User: The target is a YopX family protein from Bacillus.

Target sequence: MTNLHYRVWDGEQMHYWDDEGISLTIKNDGSWFLWHYADGCVVSSGDKDAVLMWGTGVKDDEGKMIYPSDDIEYYIGTFTLLTHEREKIRLTKRIFISKGNHDIPLGYGENLKVIGNLYEKSNRINKEAAE

Starting minibinder: SKNKLSEEDQKNLLKILKSSIKLILSGDEAAFKEAKKALTMVHKKFIEDANKEVLESYKEGYTKAYKKVKSPERKEFLKELLKKVEEVLAQ

Computed backbone of the complex, before any changes:
Amino acid sequence: MTNLHYRVWDGEQMHYWDDEGISLTIKNDGSWFLWHYADGCVVSSGDKDAVLMWGTGVKDDEGKMIYPSDDIEYYIGTFTLLTHEREKIRLTKRIFISKGNHDIPLGYGENLKVIGNLYEKSNRINKEAAE
Amino acid sequence: SKNKLSEEDQKNLLKILKSSIKLILSGDEAAFKEAKKALTMVHKKFIEDANKEVLESYKEGYTKAYKKVKSPERKEFLKELLKKVEEVLAQ
Repeated sequence: MTNLHYRVWDGEQMHYWDDEGISLTIKNDGSWFLWHYADGCVVSSGDKDAVLMWGTGVKDDEGKMIYPSDDIEYYIGTFTLLTHEREKIRLTKRIFISKGNHDIPLGYGENLKVIGNLYEKSNRINKEAAE
Repeated sequence: SKNKLSEEDQKNLLKILKSSIKLILSGDEAAFKEAKKALTMVHKKFIEDANKEVLESYKEGYTKAYKKVKSPERKEFLKELLKKVEEVLAQ
């Protein structure tokens, strides 16, 4: 059975397709509603900060599905001739799914790891120095 | 607007350039293979997001290396990468 990989940002927390008790309704006009069996409608497309995201179909090296707005960590290996040492140089990229697919991450011999996303990032925490 | 690389990522792109150019100029085949791997990934995932200063450094580095290498294979590799950097700069 193939599952629909989605996640929904409700303005405060993220909900994933495989969280217990949730389901997603999508109407023909593109509006949508996220339900929880105990709570009823959690969030919908009509809510100001609500964002529905579909999985890209690509998983990181730990098997984690990559979604739009994820922050992805790459390591590019370099070699220092003088010392014969290898160094791994870190690069990060936030994933956007626009009209092209060139933003979908593909590893070329390097580790690929989801390290956060636009919505759950601690950048608010960092600016405020504490949470 | 467009995804923008952090200042740290921009610095790291320059570090990759400097290391890779040294490897290409070394004449060693294993070193060239490593440089190709690193620069191919940079061009595939990051070069279009690099700021103008980094792109100009890539252009200069590739141009200088192109003049120094003698191998036709290394010249062709550098030429292809330089062409891509110039295309991004023209945008």

All structures and outcomes here are model predictions, so experiments might show something different.

What do I16V, K22V and E34D do to the binder?

Advisor: Together they are predicted to diminish binding, and no reliable pose emerges. In the parent sequence, Ile16 on the first helix nestles against the target's Ile76, Ile89 and Leu91, while Glu34 on the second forms a salt bridge with the target's Arg86. Shorter side chains may fall short of both sites.

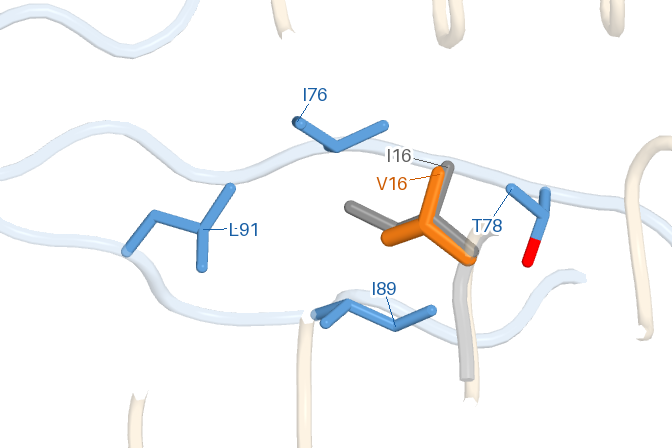
I16V beside target Ile76, Thr78, Ile89 and Leu91, with the old side chain gray, the new one orange and target residues blue. These views use one predicted model apiece and draw its polar contacts as dashes; the description keeps to bonds found in a majority of the models.

User: What about D9A, S19Y and K45R?

Advisor: This design scores below the parent sequence, with its placement uncertain. Alanine cannot make the side-chain hydrogen bonds that Asp9 offers target Thr92. The other edits add bulk where Ser19 meets target Thr78 and Lys45 meets target Tyr74. Any of the three could be responsible.

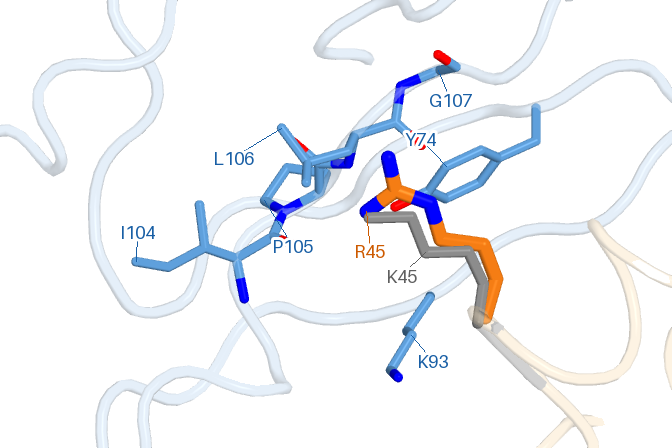
K45R laid onto the parent's pose, near target Tyr74, Lys93 and Ile104.

User: And D9A with S19E and F46L?

Advisor: The combination underperforms in silico, again without a dependable pose. Besides changing Asp9, it puts a charge beside target Thr78 and removes the Phe46 ring that rests on target Tyr74, Leu91 and Lys93. These effects cannot be separated.

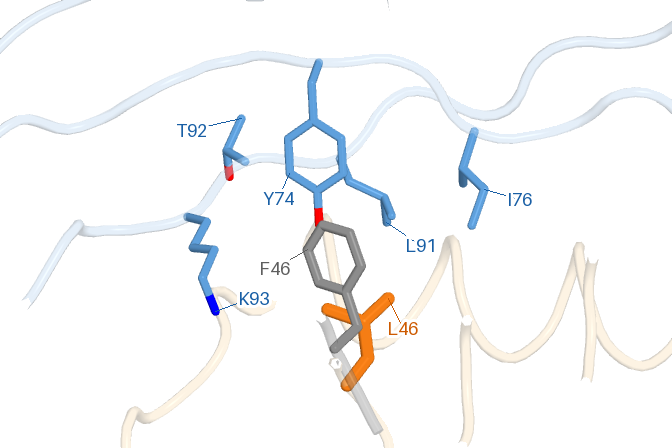
F46L near target Tyr74, Leu91 and Lys93.

User: How does K45N fare alone?

Advisor: The modelled interface improves greatly, making this the new parent sequence. Lys45, on the second helix, lies against target Tyr74 and hydrogen-bonds to the backbone of target Ile104. Asn45 trades those contacts for packing on target Pro105 and keeps its own backbone bond to target Lys93.

The binder's Met41 now reaches target Tyr74, and its Glu34 reaches target Phe79. A short, neutral side chain may let the helix settle better, without a positive charge near the target's Lys93.

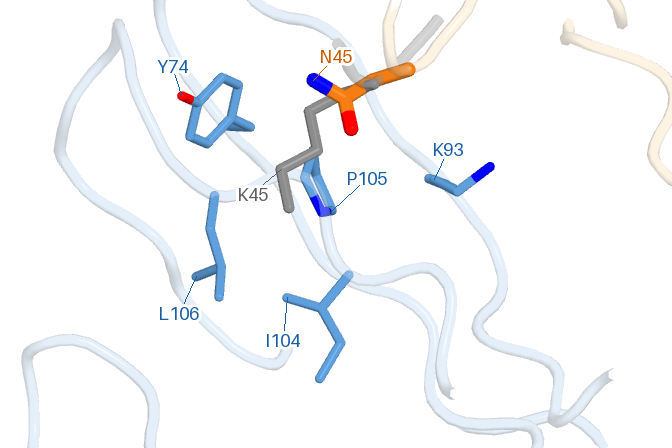
K45N among target Tyr74, Lys93, Ile104 and Pro105.

User: What happens if D9L is added?

Advisor: It is predicted to diminish binding sharply. Asp9, on the first helix, packs against the target's Leu91 and Thr92 and hydrogen-bonds to both the side chain and backbone of Thr92. The binder now adopts a different pose, with Leu9 against target Leu81, which suggests those bonds help position it.

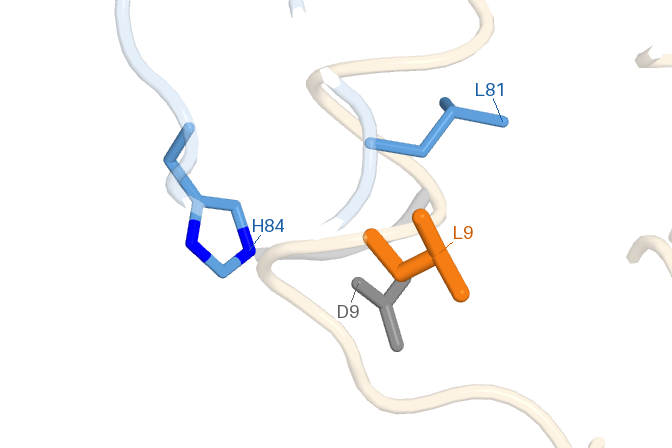
D9L near target Leu81 and His84, with the old binder laid onto the new pose.

User: What about M41F, F46E and Y58F?

Advisor: This design outperforms the parent sequence in silico and replaces it. On the second helix, Phe41 keeps methionine's contacts with target Tyr74, Ile76 and Tyr108 and adds the loop residues Pro105, Leu106 and Gly109. A flat ring plausibly suits that largely nonpolar patch.

Glu46 gives up packing on target Lys93 and Pro105, but stays against Leu91 and both touches and hydrogen-bonds to Tyr74. Position 58, on the third helix, makes no lasting contact with the target. The binder's Glu34 loses its salt bridge, and no single edit can be credited with the net gain.

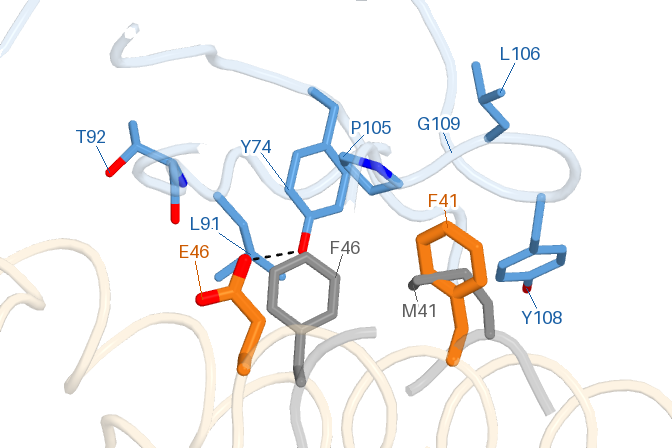
M41F and F46E with target Tyr74, Leu91, Pro105, Leu106, Tyr108 and Gly109.

User: How do K4P, N12Q and F41A compare?

Advisor: They score far below the parent sequence and yield no trustworthy pose. Alanine removes most of the broadly packed Phe41. Glutamine lengthens Asn12, which touches target Ile89 and hydrogen-bonds to the backbone of target Arg90. Lys4 has no stable target contact, though proline could disturb its helix.

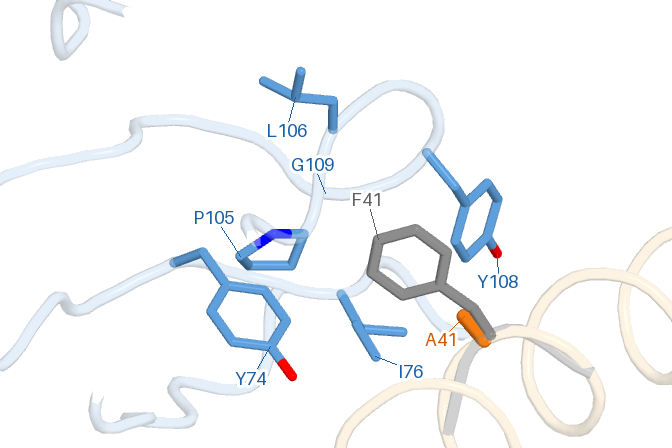
F41A laid onto the parent's pose, near target Tyr74, Ile76, Pro105 and Tyr108.

User: What does F41I do by itself?

Advisor: It scores about level with the parent sequence, so Phe41 stays. Ile41 touches only target Ile76 and Gly107, and the binder's Lys37 and Ala38 leave target Tyr108. The Glu34 salt bridge to target Arg86 returns, perhaps compensating. The ring's broad footprint appears dispensable.

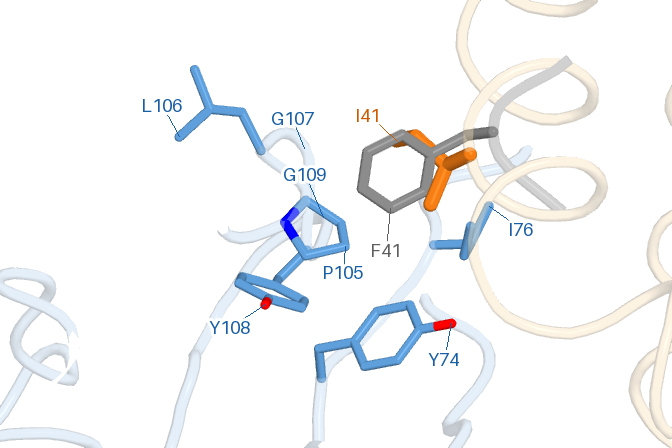
F41I near target Ile76, Gly107 and Tyr108.

User: And L23Q?

Advisor: Predicted binding is essentially unchanged, and the edit is not kept. Like leucine, Gln23 on the first helix lies against target Phe79, and it adds a hydrogen bond to that residue's backbone. The bond may only repay the cost of taking an amide out of water.

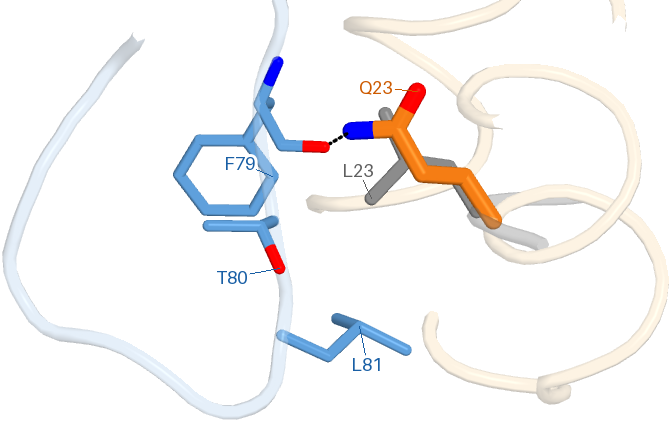
L23Q beside target Phe79, Thr80 and Leu81.

User: What does D9L do in the current parent sequence?

Advisor: The modelled interface deteriorates severely, with no credible pose. Leucine's side chain cannot replace the hydrogen bonds from Asp9 to target Thr92, and this background seems to depend on them too.

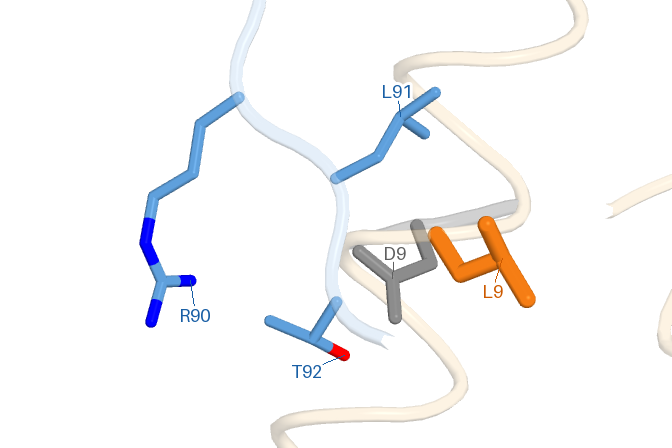
D9L laid onto the parent's pose, near target Arg90, Leu91 and Thr92.

User: What about K15V, A38Q and E46D?

Advisor: This design underperforms badly in silico. Val15 still touches target Ile89 but loses lysine's salt bridge to target Glu87. The shorter Asp46 keeps the hydrogen bond to target Tyr74, yet no longer packs on it or on Leu91. Gln38, like alanine, contacts target Tyr108. Lost charge pairing and thinner packing may both contribute.

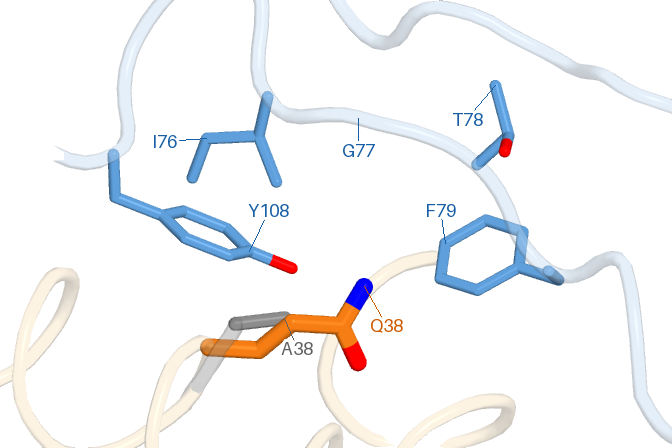
A38Q near target Ile76, Phe79 and Tyr108.

User: How does D9K fare?

Advisor: A large drop in binding is predicted. The binder shifts to another pose, where Lys9 only grazes target His84. Long and positive, lysine cannot accept hydrogen bonds from target Thr92 as aspartate can, which may explain the move.

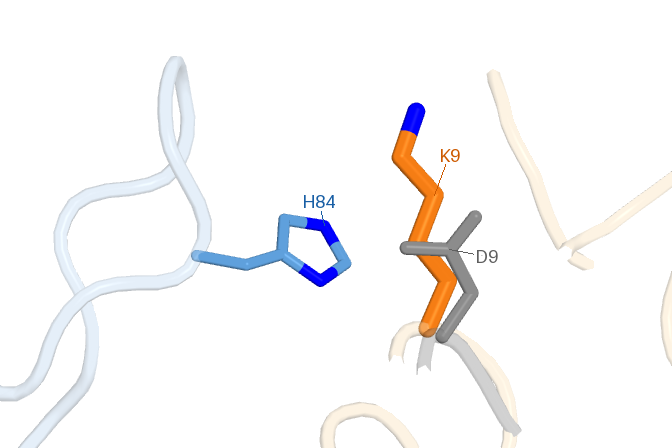
D9K near target His84, with the old binder laid onto the new pose.

User: And E34N, K37F and F41W?

Advisor: They score well below the parent sequence. Asn34 picks up target Phe79, and Phe37 takes over lysine's contact with target Tyr108. Trp41 holds target Ile76, Pro105 and Tyr108 but loses Tyr74, Leu106 and Gly109, while the binder's Ser19, Ala38 and Asn45 also shed contacts. Two bulkier residues a helical turn apart may crowd the target's loop.

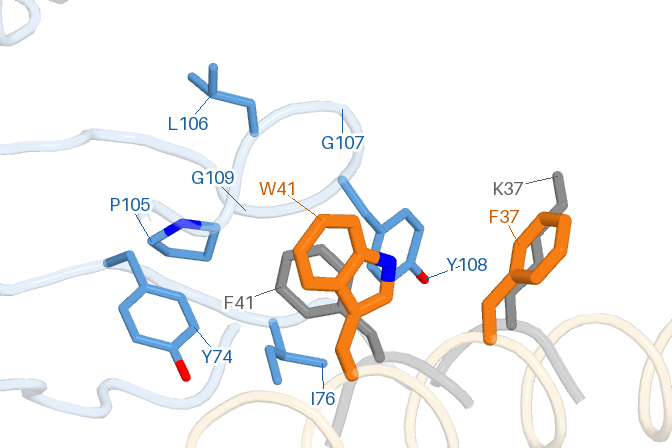
F41W and K37F near target Tyr74, Ile76, Pro105 and Tyr108.

User: What comes of N12H, L23H and V42Y?

Advisor: The modelled interface deteriorates markedly, and the pose becomes unreliable. Histidines replace Asn12, which bonds to the target's Arg90 backbone, and Leu23, which rests on target Phe79. Val42 only skims target Ile76 and Leu91, but there may be no room there for tyrosine. The cause remains unresolved.

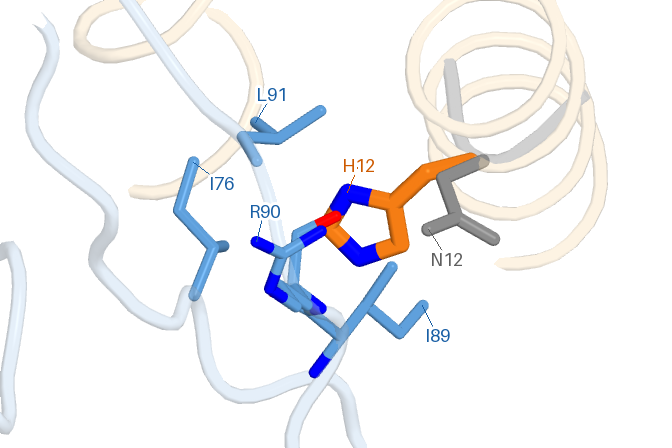
N12H laid onto the parent's pose, near target Ile89, Arg90 and Leu91.

User: What about L13V, K37D and F41E?

Advisor: The design roughly matches the parent sequence in silico and is not adopted. Val13 preserves the contact with target Leu91, while Asp37 leaves target Tyr108. Glu41 retains only target Ile76 from the ring's packing partners, but hydrogen-bonds to the backbone of target Leu106. That bond and a restored salt bridge from Glu34 to target Arg86 may offset the losses.

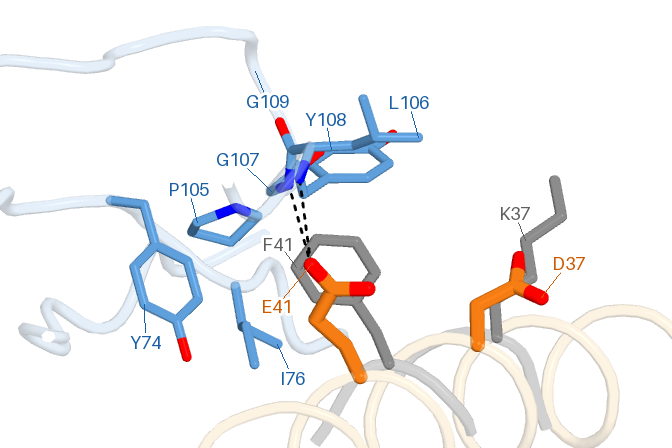
F41E and K37D near target Ile76, Leu106 and Tyr108.

User: And D9E?

Advisor: It is predicted to diminish binding substantially. Glu9 still touches and hydrogen-bonds to target Thr92, but loses the bond to its backbone and the packing on target Leu91. Farther away, the binder's Leu23 leaves target Phe79. Since the charge is unchanged, aspartate's shorter reach probably matters.

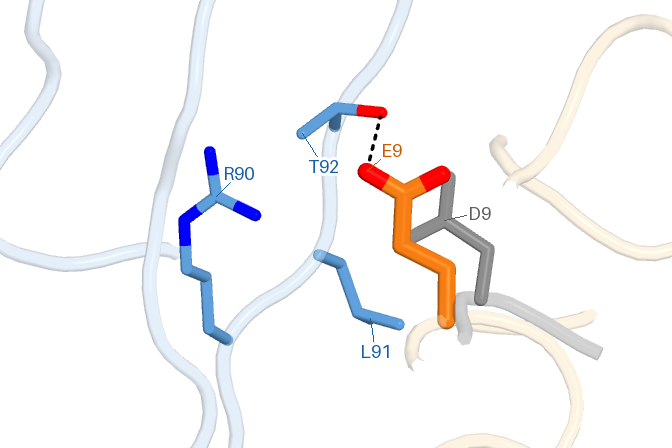
D9E beside target Arg90, Leu91 and Thr92.

User: How do K4Y, S20E and E46F fare?

Advisor: They score below the parent sequence. Tyr4 gains a contact with target Arg94, and Glu20 brushes target Thr78. Phe46 packs on target Tyr74 and Leu91 as glutamate does, but cannot hydrogen-bond to the tyrosine, and Phe41 loses target Leu106 and Gly109. This fits a useful role for Glu46 without isolating it.

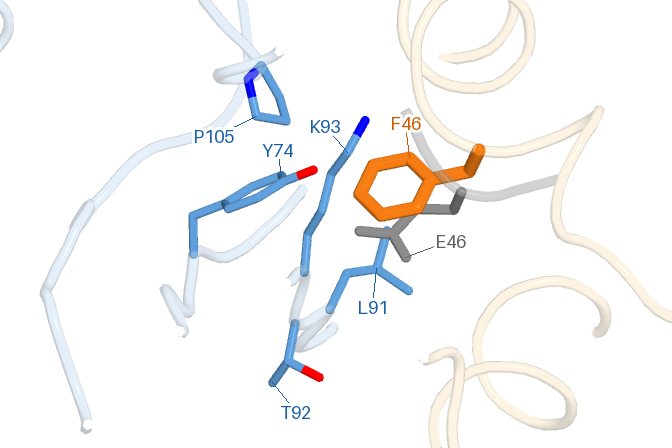
E46F near target Tyr74, Leu91 and Lys93.

User: What about D9L with S20N and A31F?

Advisor: This combination is predicted to boost binding and becomes the parent sequence. Leu9 packs on target Leu91 and gives up the bonds to Thr92. Asn20 only lightly meets target Thr78. On the second helix, Phe31 keeps alanine's contact with target Leu81 and adds Phe79, and the Glu34 salt bridge to target Arg86 returns.

D9L alone is very damaging in the same background, so one or both companion edits must make the difference. The extra hydrophobic packing of Phe31 may steady the pose enough for leucine to be accommodated.

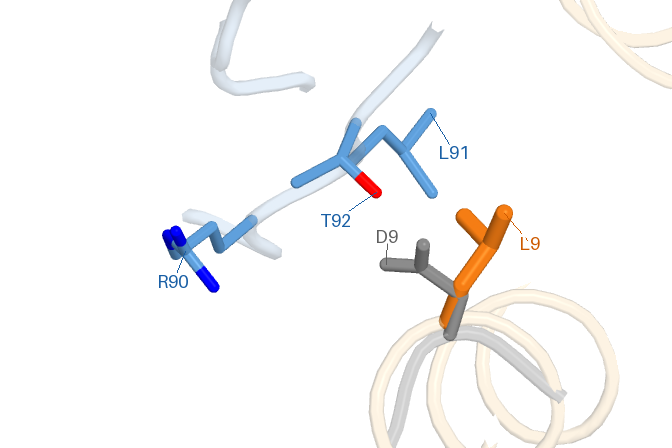
D9L beside target Arg90, Leu91 and Thr92.

User: Which design is best overall, and what does this target want?

Advisor: The best is that last design, carrying D9L, S20N, A31F, M41F, K45N, F46E and Y58F. It scores far above the starting sequence, and its interface is predicted with confidence.

Final sequence: SKNKLSEELQKNLLKILKSNIKLILSGDEAFFKEAKKALTFVHKNEIEDANKEVLESFKEGYTKAYKKVKSPERKEFLKELLKKVEEVLAQ

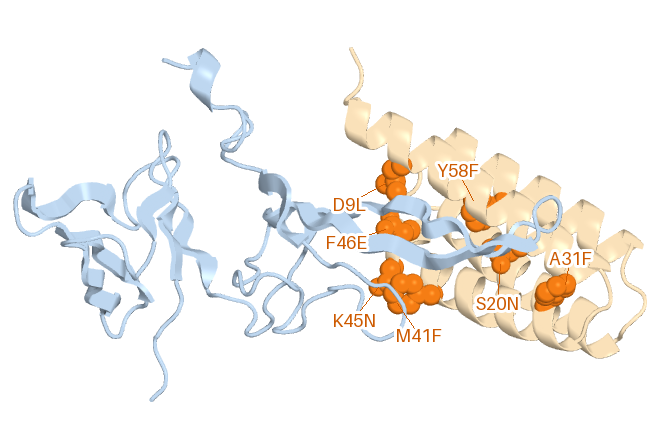
The final complex, with the target pale blue, the binder pale orange and side chains that differ from the start as orange spheres.

The predictions favor two helices laid across the target's strands and neighboring loops. On the first, nonpolar side chains at 13 and 16 cover target Leu91 and Ile89, Asn12 bonds to the target's Arg90 backbone, and Glu8 and Lys15 pair with target Arg90 and Glu87. Leu23 and, from the second helix, Phe31 cover target Phe79 and Leu81, although glutamine also serves at 23.

The clearest single gain is a short, neutral asparagine at 45, beside target Pro105. Glu46 offers target Tyr74 both packing and a hydrogen bond, and Glu34 pairs with target Arg86. Phenylalanine at 41 spans target Tyr74, Ile76 and the loop from Pro105 to Gly109, but isoleucine does about as well, as does glutamate in one combination.

The predictions argue against changing Asp9 in isolation, even to glutamate; leucine is favored there only alongside Asn20 and Phe31. More tentatively, since these edits come in groups, they disfavor alanine or tryptophan at 41, replacing Asn12, removing the charge at 15, and shortening Ile16 or Glu46.